# A nanobody against an archaeal thioredoxin domain-containing protein

## The starting design and how it sits

The starting design is a nanobody, a single antibody domain, that uses all three of its CDR loops to meet a thioredoxin domain-containing protein from Archaea.

Target sequence: MRQSAVLWVMLLNLVLAGCTSPNNDLYSGEDISPNKAYRNFELIDSNNTTFNSSSIEGRVTVVNFFLTNCYDACSFITVDLKSLYDEFSVELEENLTFLSITVDPWRDGPGDLIDYMNYFNTSWTYLTTDDFVDGNFSSVEQIWSDFGITVVLTESQNSTSIEGRGHTVYYDVEHTNGIVIVGKDGLQRVRWSEDNWNLDGIKSDLALILQE

Starting nanobody: QVQLVESGGGSVQAGGSLRLSCAASGSTSRIIRMGWFRQAPGKEREGVAALNTPNGKTYYADSVKGRFTVSLDNAKNTVYLQMNSLKPEDTALYYCAASLRFFSESLRPEDYDYWGQGTQVTVSA

Structure prediction before any mutation:
């Protein structure tokens, strides 16, 4: 009964706040307003084990979009996420989880994720997929769409081919870099991208969302 | 922006030792690899040694394995190259380089984003 009463009061407050419009600086990062959901998904992790998004329900989630063959900000974002992960270690497992989801499933297999994780000394969940059908990875493309991640393949003479995963193509991946912090209710709260990246601001936003 | 400044070059006789230093400044917390490269007259720039800053793993060209050691002092943002048992063929202009991006290869010059101006090492017979 107290859980139901707390939920009812919070829902009432949210409805009333939604009817009055002026707050635009709730977070240091880019507010995701209205708070956006994502559809349940299944992917594979670095151990080649099925990952289901139901496993993170009820926890604040830091969701990162990256690739191992990154020619942009992925590396410094990963270094800063390691710092964030270590700082909030008390919250892990019960209240907080991290996901890094590839934007390059054409090249990033489970072994490539392990190599990346070993390089950065990271231990949270890294995700890819192998559900390639008719030129698409529908499961991960759904996730990119739900999180507002743009992924574009461009021809590059200096890029690696898709070796071991199908056919040879020389390409670079251009994508929306950064993270989205998702609340315990599964609704997206704030976006941080390369353009506004600030680790102290991210720490402040994460702490605030954890207190919800 | 990262700035790199090498020091410690000089002249030494074969069998001697030198220690090169590379002080990094600017956005150094985002550096994930530091490398040492060298270029002898009439030759292409070649990789000598590299260090992954997140995990501390080191890599060496075959020609210097067992003689050269790369190390990092995080407190000073300084990478070192200890060069022992120097040979005349080690004579070159030595460059420090830094990468902000992950690549599987560690000693390719094209994978490094920032470069120092170089310090000369001369080894006489």

Residues are numbered sequentially along each chain, not by an antibody scheme. Every structure and binding verdict here comes from computation, not measurement.

Much of the interface gathers around the target's Tyr119, which lies in a helix. From the binder's CDR1, Ile32 rests against Ser75, Tyr119 and Phe120 and hydrogen-bonds to Tyr119 through its backbone. Arg33 also hydrogen-bonds to Tyr119, while Arg30 leans on the target's Phe76. From CDR2, Asn52, Pro54 and Asn55 all touch Tyr119, with Pro54 reaching Phe120 too.

In CDR3, the backbone of Leu100 hydrogen-bonds to the target's Ser75, and Phe102 lies against Thr68, Tyr116, Tyr119 and Phe120. The binder's Arg101 and Phe103 both meet Tyr71, in a target loop.

Each candidate makes one swap in the best design so far and is compared with that design.

## Asn55Asp

Predicted affinity for the target falls sharply after Asn55Asp. In CDR2, Asn55 lies against the target's Tyr119 and hydrogen-bonds to the backbone of Asn118, whereas the variant has no reliable placement on the target. Aspartate has nearly the same shape, but it is negatively charged and its side chain cannot donate a hydrogen bond. If the partner is a backbone carbonyl, an attraction would become a repulsion. The starting design stays in place.

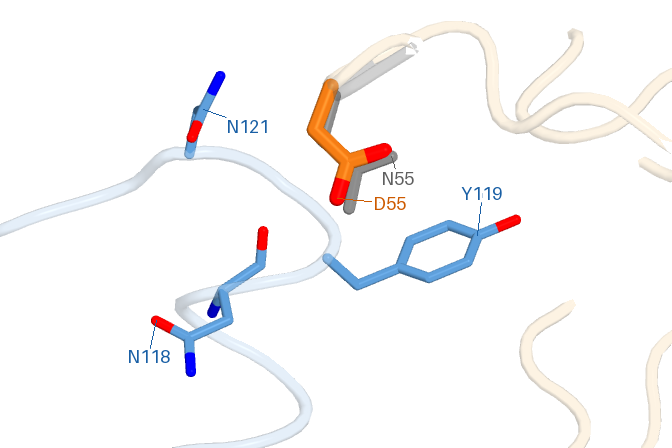
Asn55Asp laid onto the earlier design's pose near the target's Asn118, Tyr119 and Asn121, with the old side chain gray, the new one orange and target residues blue. Dashes in these pictures mark polar contacts in a single prediction; the text counts only contacts that most of the models share.

## Asn52Leu

The Asn52Leu variant is expected to bind far less tightly than the best design so far. Asn52, also in CDR2, both touches the target's Tyr119 and hydrogen-bonds to it. With leucine, the model cannot settle on a bound arrangement. Leucine is similar in size but has no polar group, so the lost hydrogen bond is a plausible cause. Asn52 is kept.

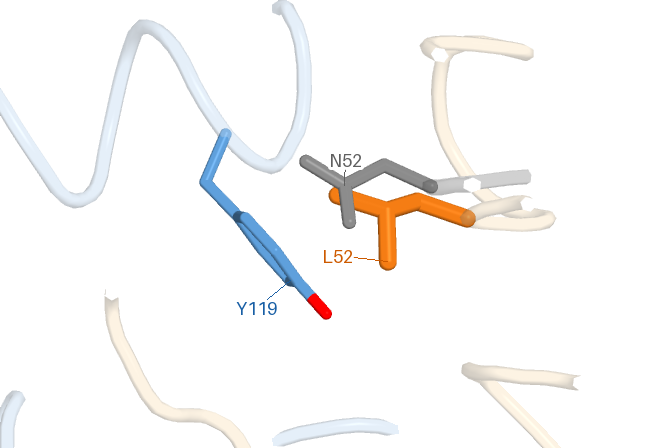
Asn52Leu beside the target's Tyr119.

## Arg101Leu

Calculations indicate that Arg101Leu strongly disfavors complex formation. Arg101 in CDR3 lies against the target's Tyr71, and the leucine variant yields no trustworthy pose. Leucine can sit against an aromatic ring too, so the old contact alone does not explain the loss. A longer side chain with a polar tip may suit this spot better than a short, branched hydrocarbon. The swap is dropped.

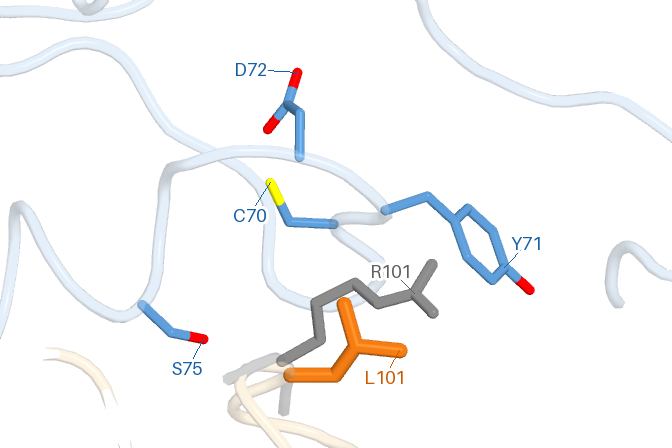
Arg101Leu laid onto the earlier design's pose, with the target's Cys70, Tyr71, Asp72 and Ser75.

## Phe103Trp

Set against the best design so far, Phe103Trp is predicted to bind worse. Phe103 in CDR3 also touches the target's Tyr71. Tryptophan offers a larger aromatic surface, yet the modelled complex becomes uncertain. Perhaps the rigid double ring is hard to accommodate beside this target loop. The starting design remains the reference.

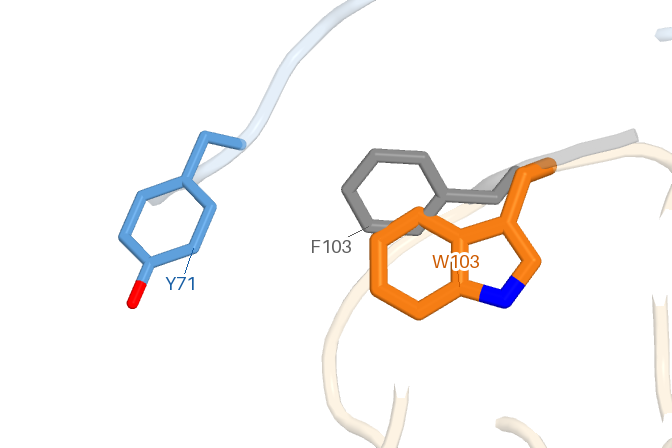
Phe103Trp next to the target's Tyr71.

## Phe103Lys

Computed affinity improves after Phe103Lys. The phenylalanine's contact with Tyr71 goes, and the lysine instead runs along the target's Thr68 and Asn69 and forms a salt bridge with Asp112. Lysine pairs a flexible hydrocarbon stem with a positive tip, which suits a polar surface with an acidic residue nearby. That match seems to be worth more than the contact between rings. Lys103 is carried forward, and this candidate becomes the best design so far.

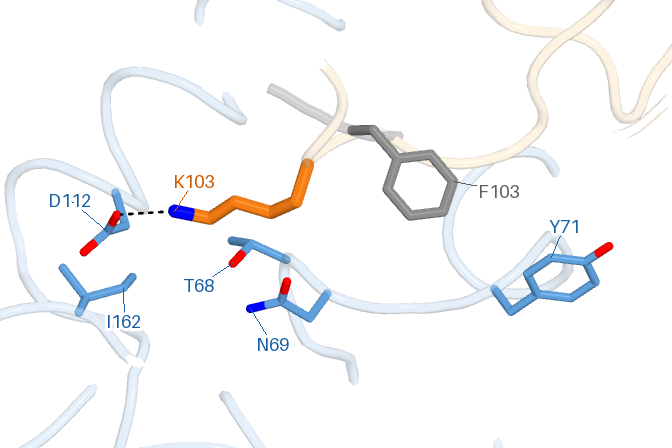
Phe103Lys among the target's Thr68, Asn69, Tyr71, Asp112 and Ile162.

## Asn52Asp

The Asn52Asp variant should, by prediction, bind much more weakly than the Lys103 design. Asn52 holds the target's Tyr119 by close contact and a hydrogen bond, but no dependable pose emerges with aspartate. This swap preserves size and polarity while replacing a neutral amide with a charged carboxylate. Taken with the leucine result, it suggests that the amide itself matters. The binder keeps Asn52.

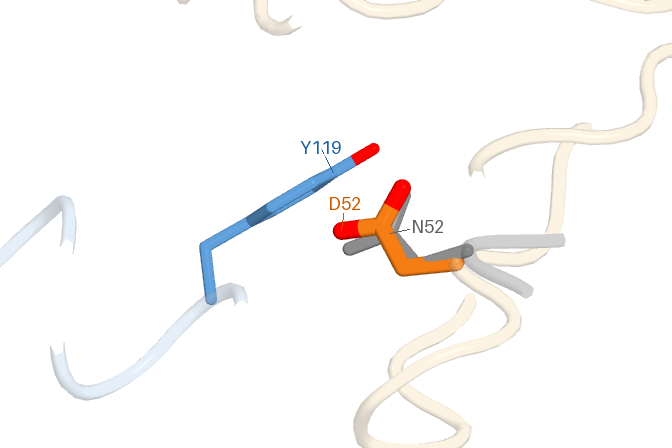
Asn52Asp with the target's Tyr119.

## Arg30Asn

The calculations have Arg30Asn weighing heavily against complex formation. Arg30 in CDR1 rests on the target's Phe76, in a helix, and the asparagine variant cannot be placed with confidence. Arginine's long stem and flat, charged end are well suited to lying across an aromatic ring. Asparagine may be too short to do so, although the swap also removes a positive charge and the two effects cannot be separated. Arg30 stays.

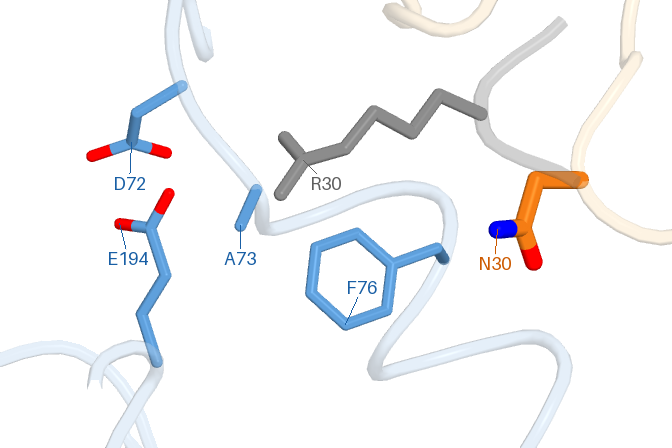
Arg30Asn near the target's Asp72, Ala73, Phe76 and Glu194.

## Ile32Leu

When Ile32Leu is compared with the best design so far, its predicted binding is judged worse. Leucine at this CDR1 position keeps what isoleucine has: contact with the target's Ser75, Tyr119 and Phe120, and the backbone hydrogen bond to Tyr119. The difference appears in CDR3, where the backbone of the binder's Leu100 loses its hydrogen bond to Ser75. Moving the side chain's branch point may subtly change how the loops sit, though the contacts do not establish the cause. Ile32 is retained.

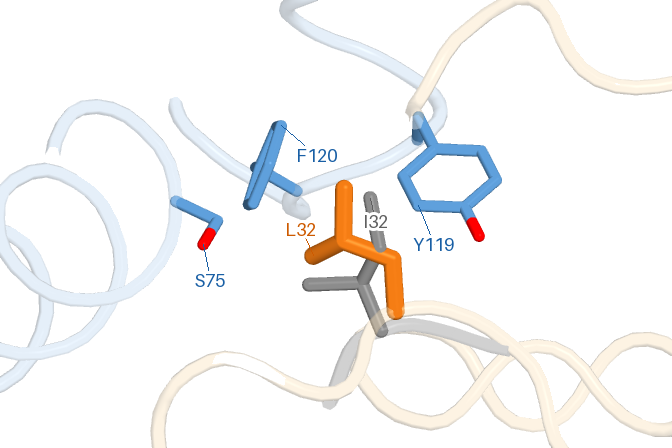
Ile32Leu against the target's Ser75, Tyr119 and Phe120.

## Asn52His

Modelled affinity drops steeply after Asn52His. The asparagine's contact and hydrogen bond with the target's Tyr119 give way to a complex too uncertain to interpret. Histidine can both donate and accept hydrogen bonds, but its ring is bulkier and holds its polar atoms in different places. The position appears to need the geometry of the small amide as well as its bonding ability. The swap is not adopted.

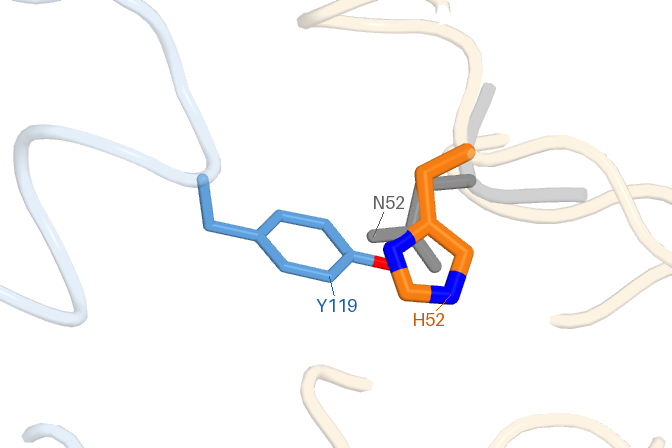
Asn52His alongside the target's Tyr119.

## Leu100Ile

The Leu100Ile variant is expected to bind about as well as the best design so far. In that design, Leu100 in CDR3 touches the target's Asp72 and makes its backbone hydrogen bond to Ser75. Isoleucine only grazes Ser75. Since these contacts fade at no clear cost, they probably contribute little, which also cautions against blaming the Ile32Leu result on that hydrogen bond alone. With nothing gained, Leu100 stays.

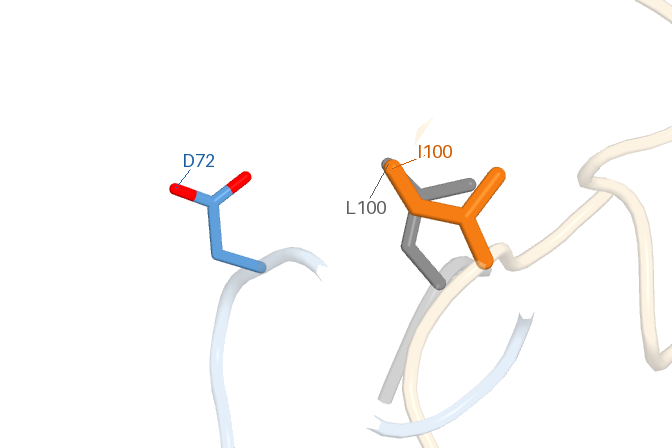
Leu100Ile near the target's Asp72.

## Asn52Trp

According to the calculations, Asn52Trp makes complex formation far less favorable. Where asparagine fits against the target's Tyr119 and hydrogen-bonds to it, tryptophan leaves the binder without a credible pose. Its large ring system probably crowds the space. Hydrophobic, acidic and aromatic replacements have all fared badly here, which points to a specific need for a small, neutral amide. Asn52 remains.

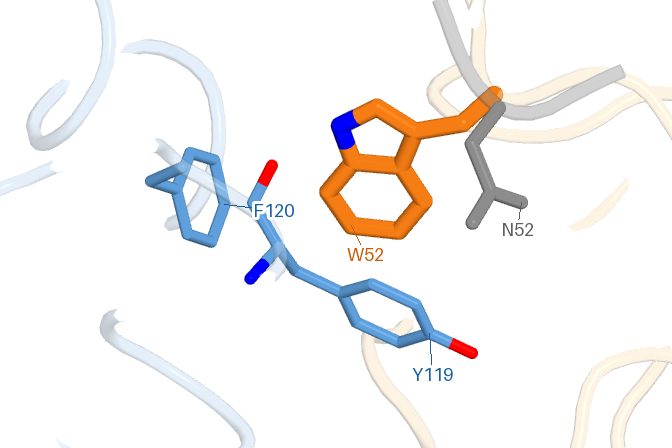
Asn52Trp with the target's Tyr119 and Phe120.

## Phe102Leu

Against the best design so far, the computed binding of Phe102Leu is judged far worse. Phe102 in CDR3 now touches the target's Thr68, Asp115, Tyr116, Tyr119 and Phe120, a pocket lined largely with aromatic rings. The leucine variant has no well-defined position on the target. Leucine is hydrophobic, but it is smaller and lacks a flat face, so it probably fills this pocket poorly. The swap is set aside.

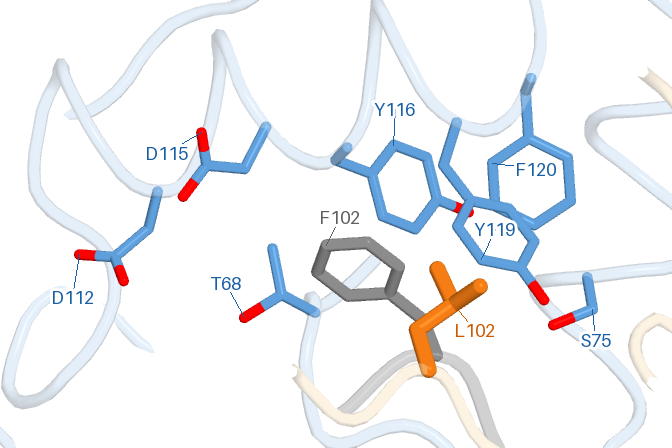
Phe102Leu laid onto the earlier design's pose, among the target's Thr68, Ser75, Asp112, Asp115, Tyr116, Tyr119 and Phe120.

## Phe102Tyr

Predicted affinity rises after Phe102Tyr. Tyrosine keeps the ring's contacts with the target's Thr68, Tyr116, Tyr119 and Phe120, though not with Asp115. Its backbone now hydrogen-bonds to Ser75, while the binder's Leu100 gives up its own bond to that residue. The added hydroxyl has no identified hydrogen-bond partner, so the gain may come from a small reseating of CDR3 with the aromatic fit preserved. Tyr102 joins Lys103 in the best design so far.

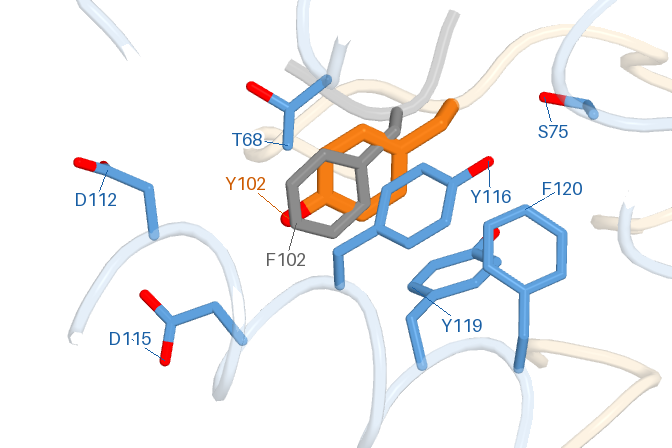
Phe102Tyr among the target's Thr68, Ser75, Asp112, Asp115, Tyr116, Tyr119 and Phe120.

## Ser104Lys

The Ser104Lys variant is predicted to bind more tightly than the best design so far. Ser104 in CDR3 makes no lasting contact with the target, whereas the longer lysine reaches the target's Asp115 and forms a salt bridge. Asp112 and Asp115 lie about one helical turn apart, forming an acidic patch. The likely benefit is a new charge pair at a position that had no contact to sacrifice. Lys104 is carried forward with Tyr102 and Lys103.

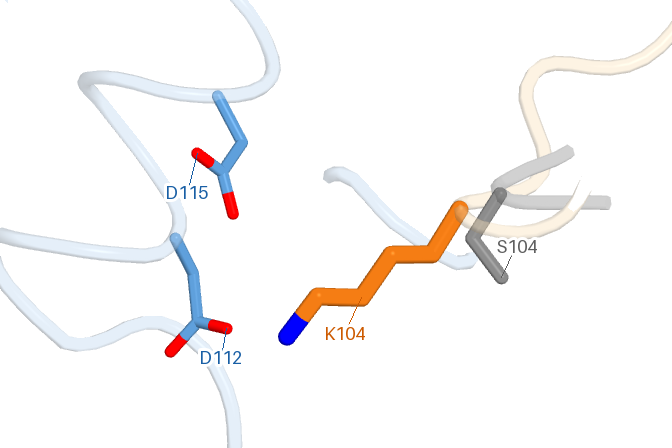
Ser104Lys near the target's Asp112 and Asp115.

## Arg101Gln

Calculations indicate that Arg101Gln is roughly neutral toward complex formation. Arginine lies against the target's Tyr71, while glutamine only brushes Tyr71 and Ser75. In this design, then, neither the positive charge nor close contact with Tyr71 seems essential. Glutamine shares arginine's unbranched stem and polar end, which may explain why it is tolerated where leucine is not, although leucine was tried in an earlier design. Arg101 is kept.

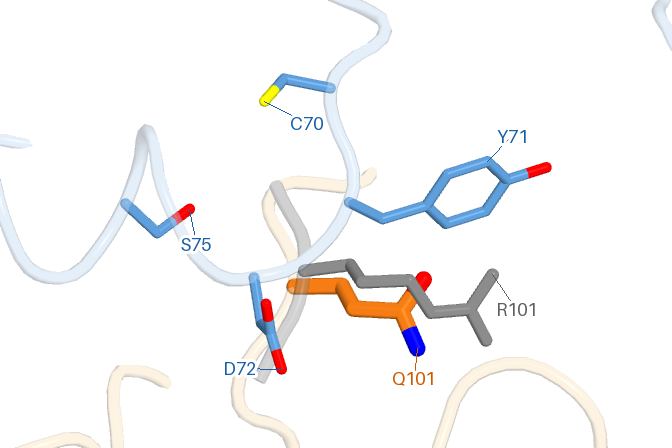
Arg101Gln near the target's Cys70, Tyr71, Asp72 and Ser75.

## Tyr102Glu

Compared with the best design so far, Tyr102Glu is judged far worse in predicted binding. Tyr102 nestles against the target's Thr68, Tyr116, Tyr119 and Phe120 and bonds to Ser75 through its backbone. With glutamate, no convincing complex is found. The swap removes the ring and would put a negative charge in an aromatic pocket near Asp115, and both changes probably hurt. Tyr102 stays.

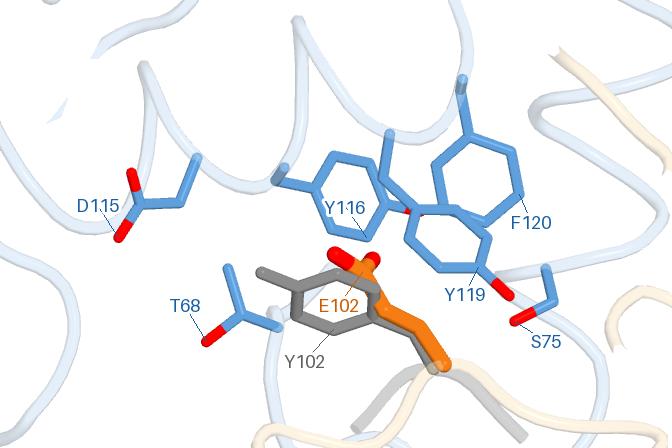
Tyr102Glu laid onto the earlier design's pose, with the target's Thr68, Ser75, Asp115, Tyr116, Tyr119 and Phe120.

## The final design

The best design overall carries Phe102Tyr, Phe103Lys and Ser104Lys, all in CDR3.

Final nanobody: QVQLVESGGGSVQAGGSLRLSCAASGSTSRIIRMGWFRQAPGKEREGVAALNTPNGKTYYADSVKGRFTVSLDNAKNTVYLQMNSLKPEDTALYYCAASLRYKKESLRPEDYDYWGQGTQVTVSA

It is predicted to bind far better than the starting design, and its interface is modelled with confidence. CDR1 and CDR2 keep their hold around the target's Tyr119, Tyr102 occupies the aromatic pocket, and Lys104 pairs with Asp115. The earlier salt bridge from Lys103 to Asp112 is not among the final contacts, so the two lysines should not be pictured as forming bridges at once.

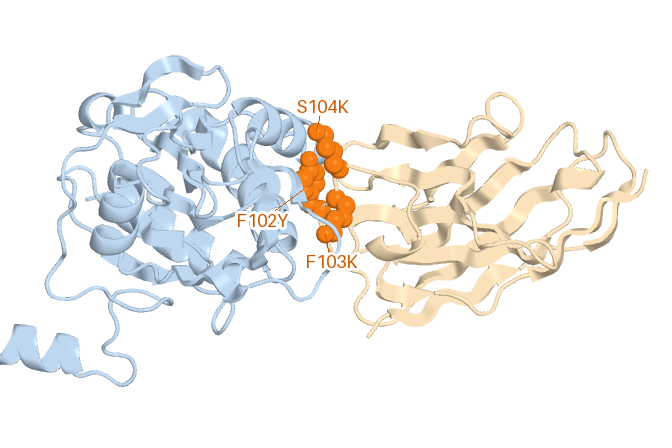
The whole final complex, with the target pale blue, the binder pale orange and the side chains that differ from the start as orange spheres.

## What this target wants from a binder

The predictions favor a binder that surrounds the target's Tyr119 with closely fitted side chains. That means asparagine at binder positions 52 and 55, and isoleucine rather than leucine at 32. Arg33 and Pro54 share this contact but were not varied. Arginine is preferred to asparagine at 30, against the target's Phe76.

In CDR3, the predictions favor an aromatic ring at 102, tyrosine over phenylalanine, for the pocket formed by the target's Thr68, Tyr116, Tyr119 and Phe120. They also favor lysines at 103 and 104, near the target's Asp112 and Asp115. Position 100 accepts leucine or isoleucine, and position 101 accepts arginine or glutamine.

The swaps to avoid, on these predictions, are acidic side chains at binder positions 52, 55 and 102, leucine at 52, 101 and 102, histidine or tryptophan at 52, and tryptophan at 103.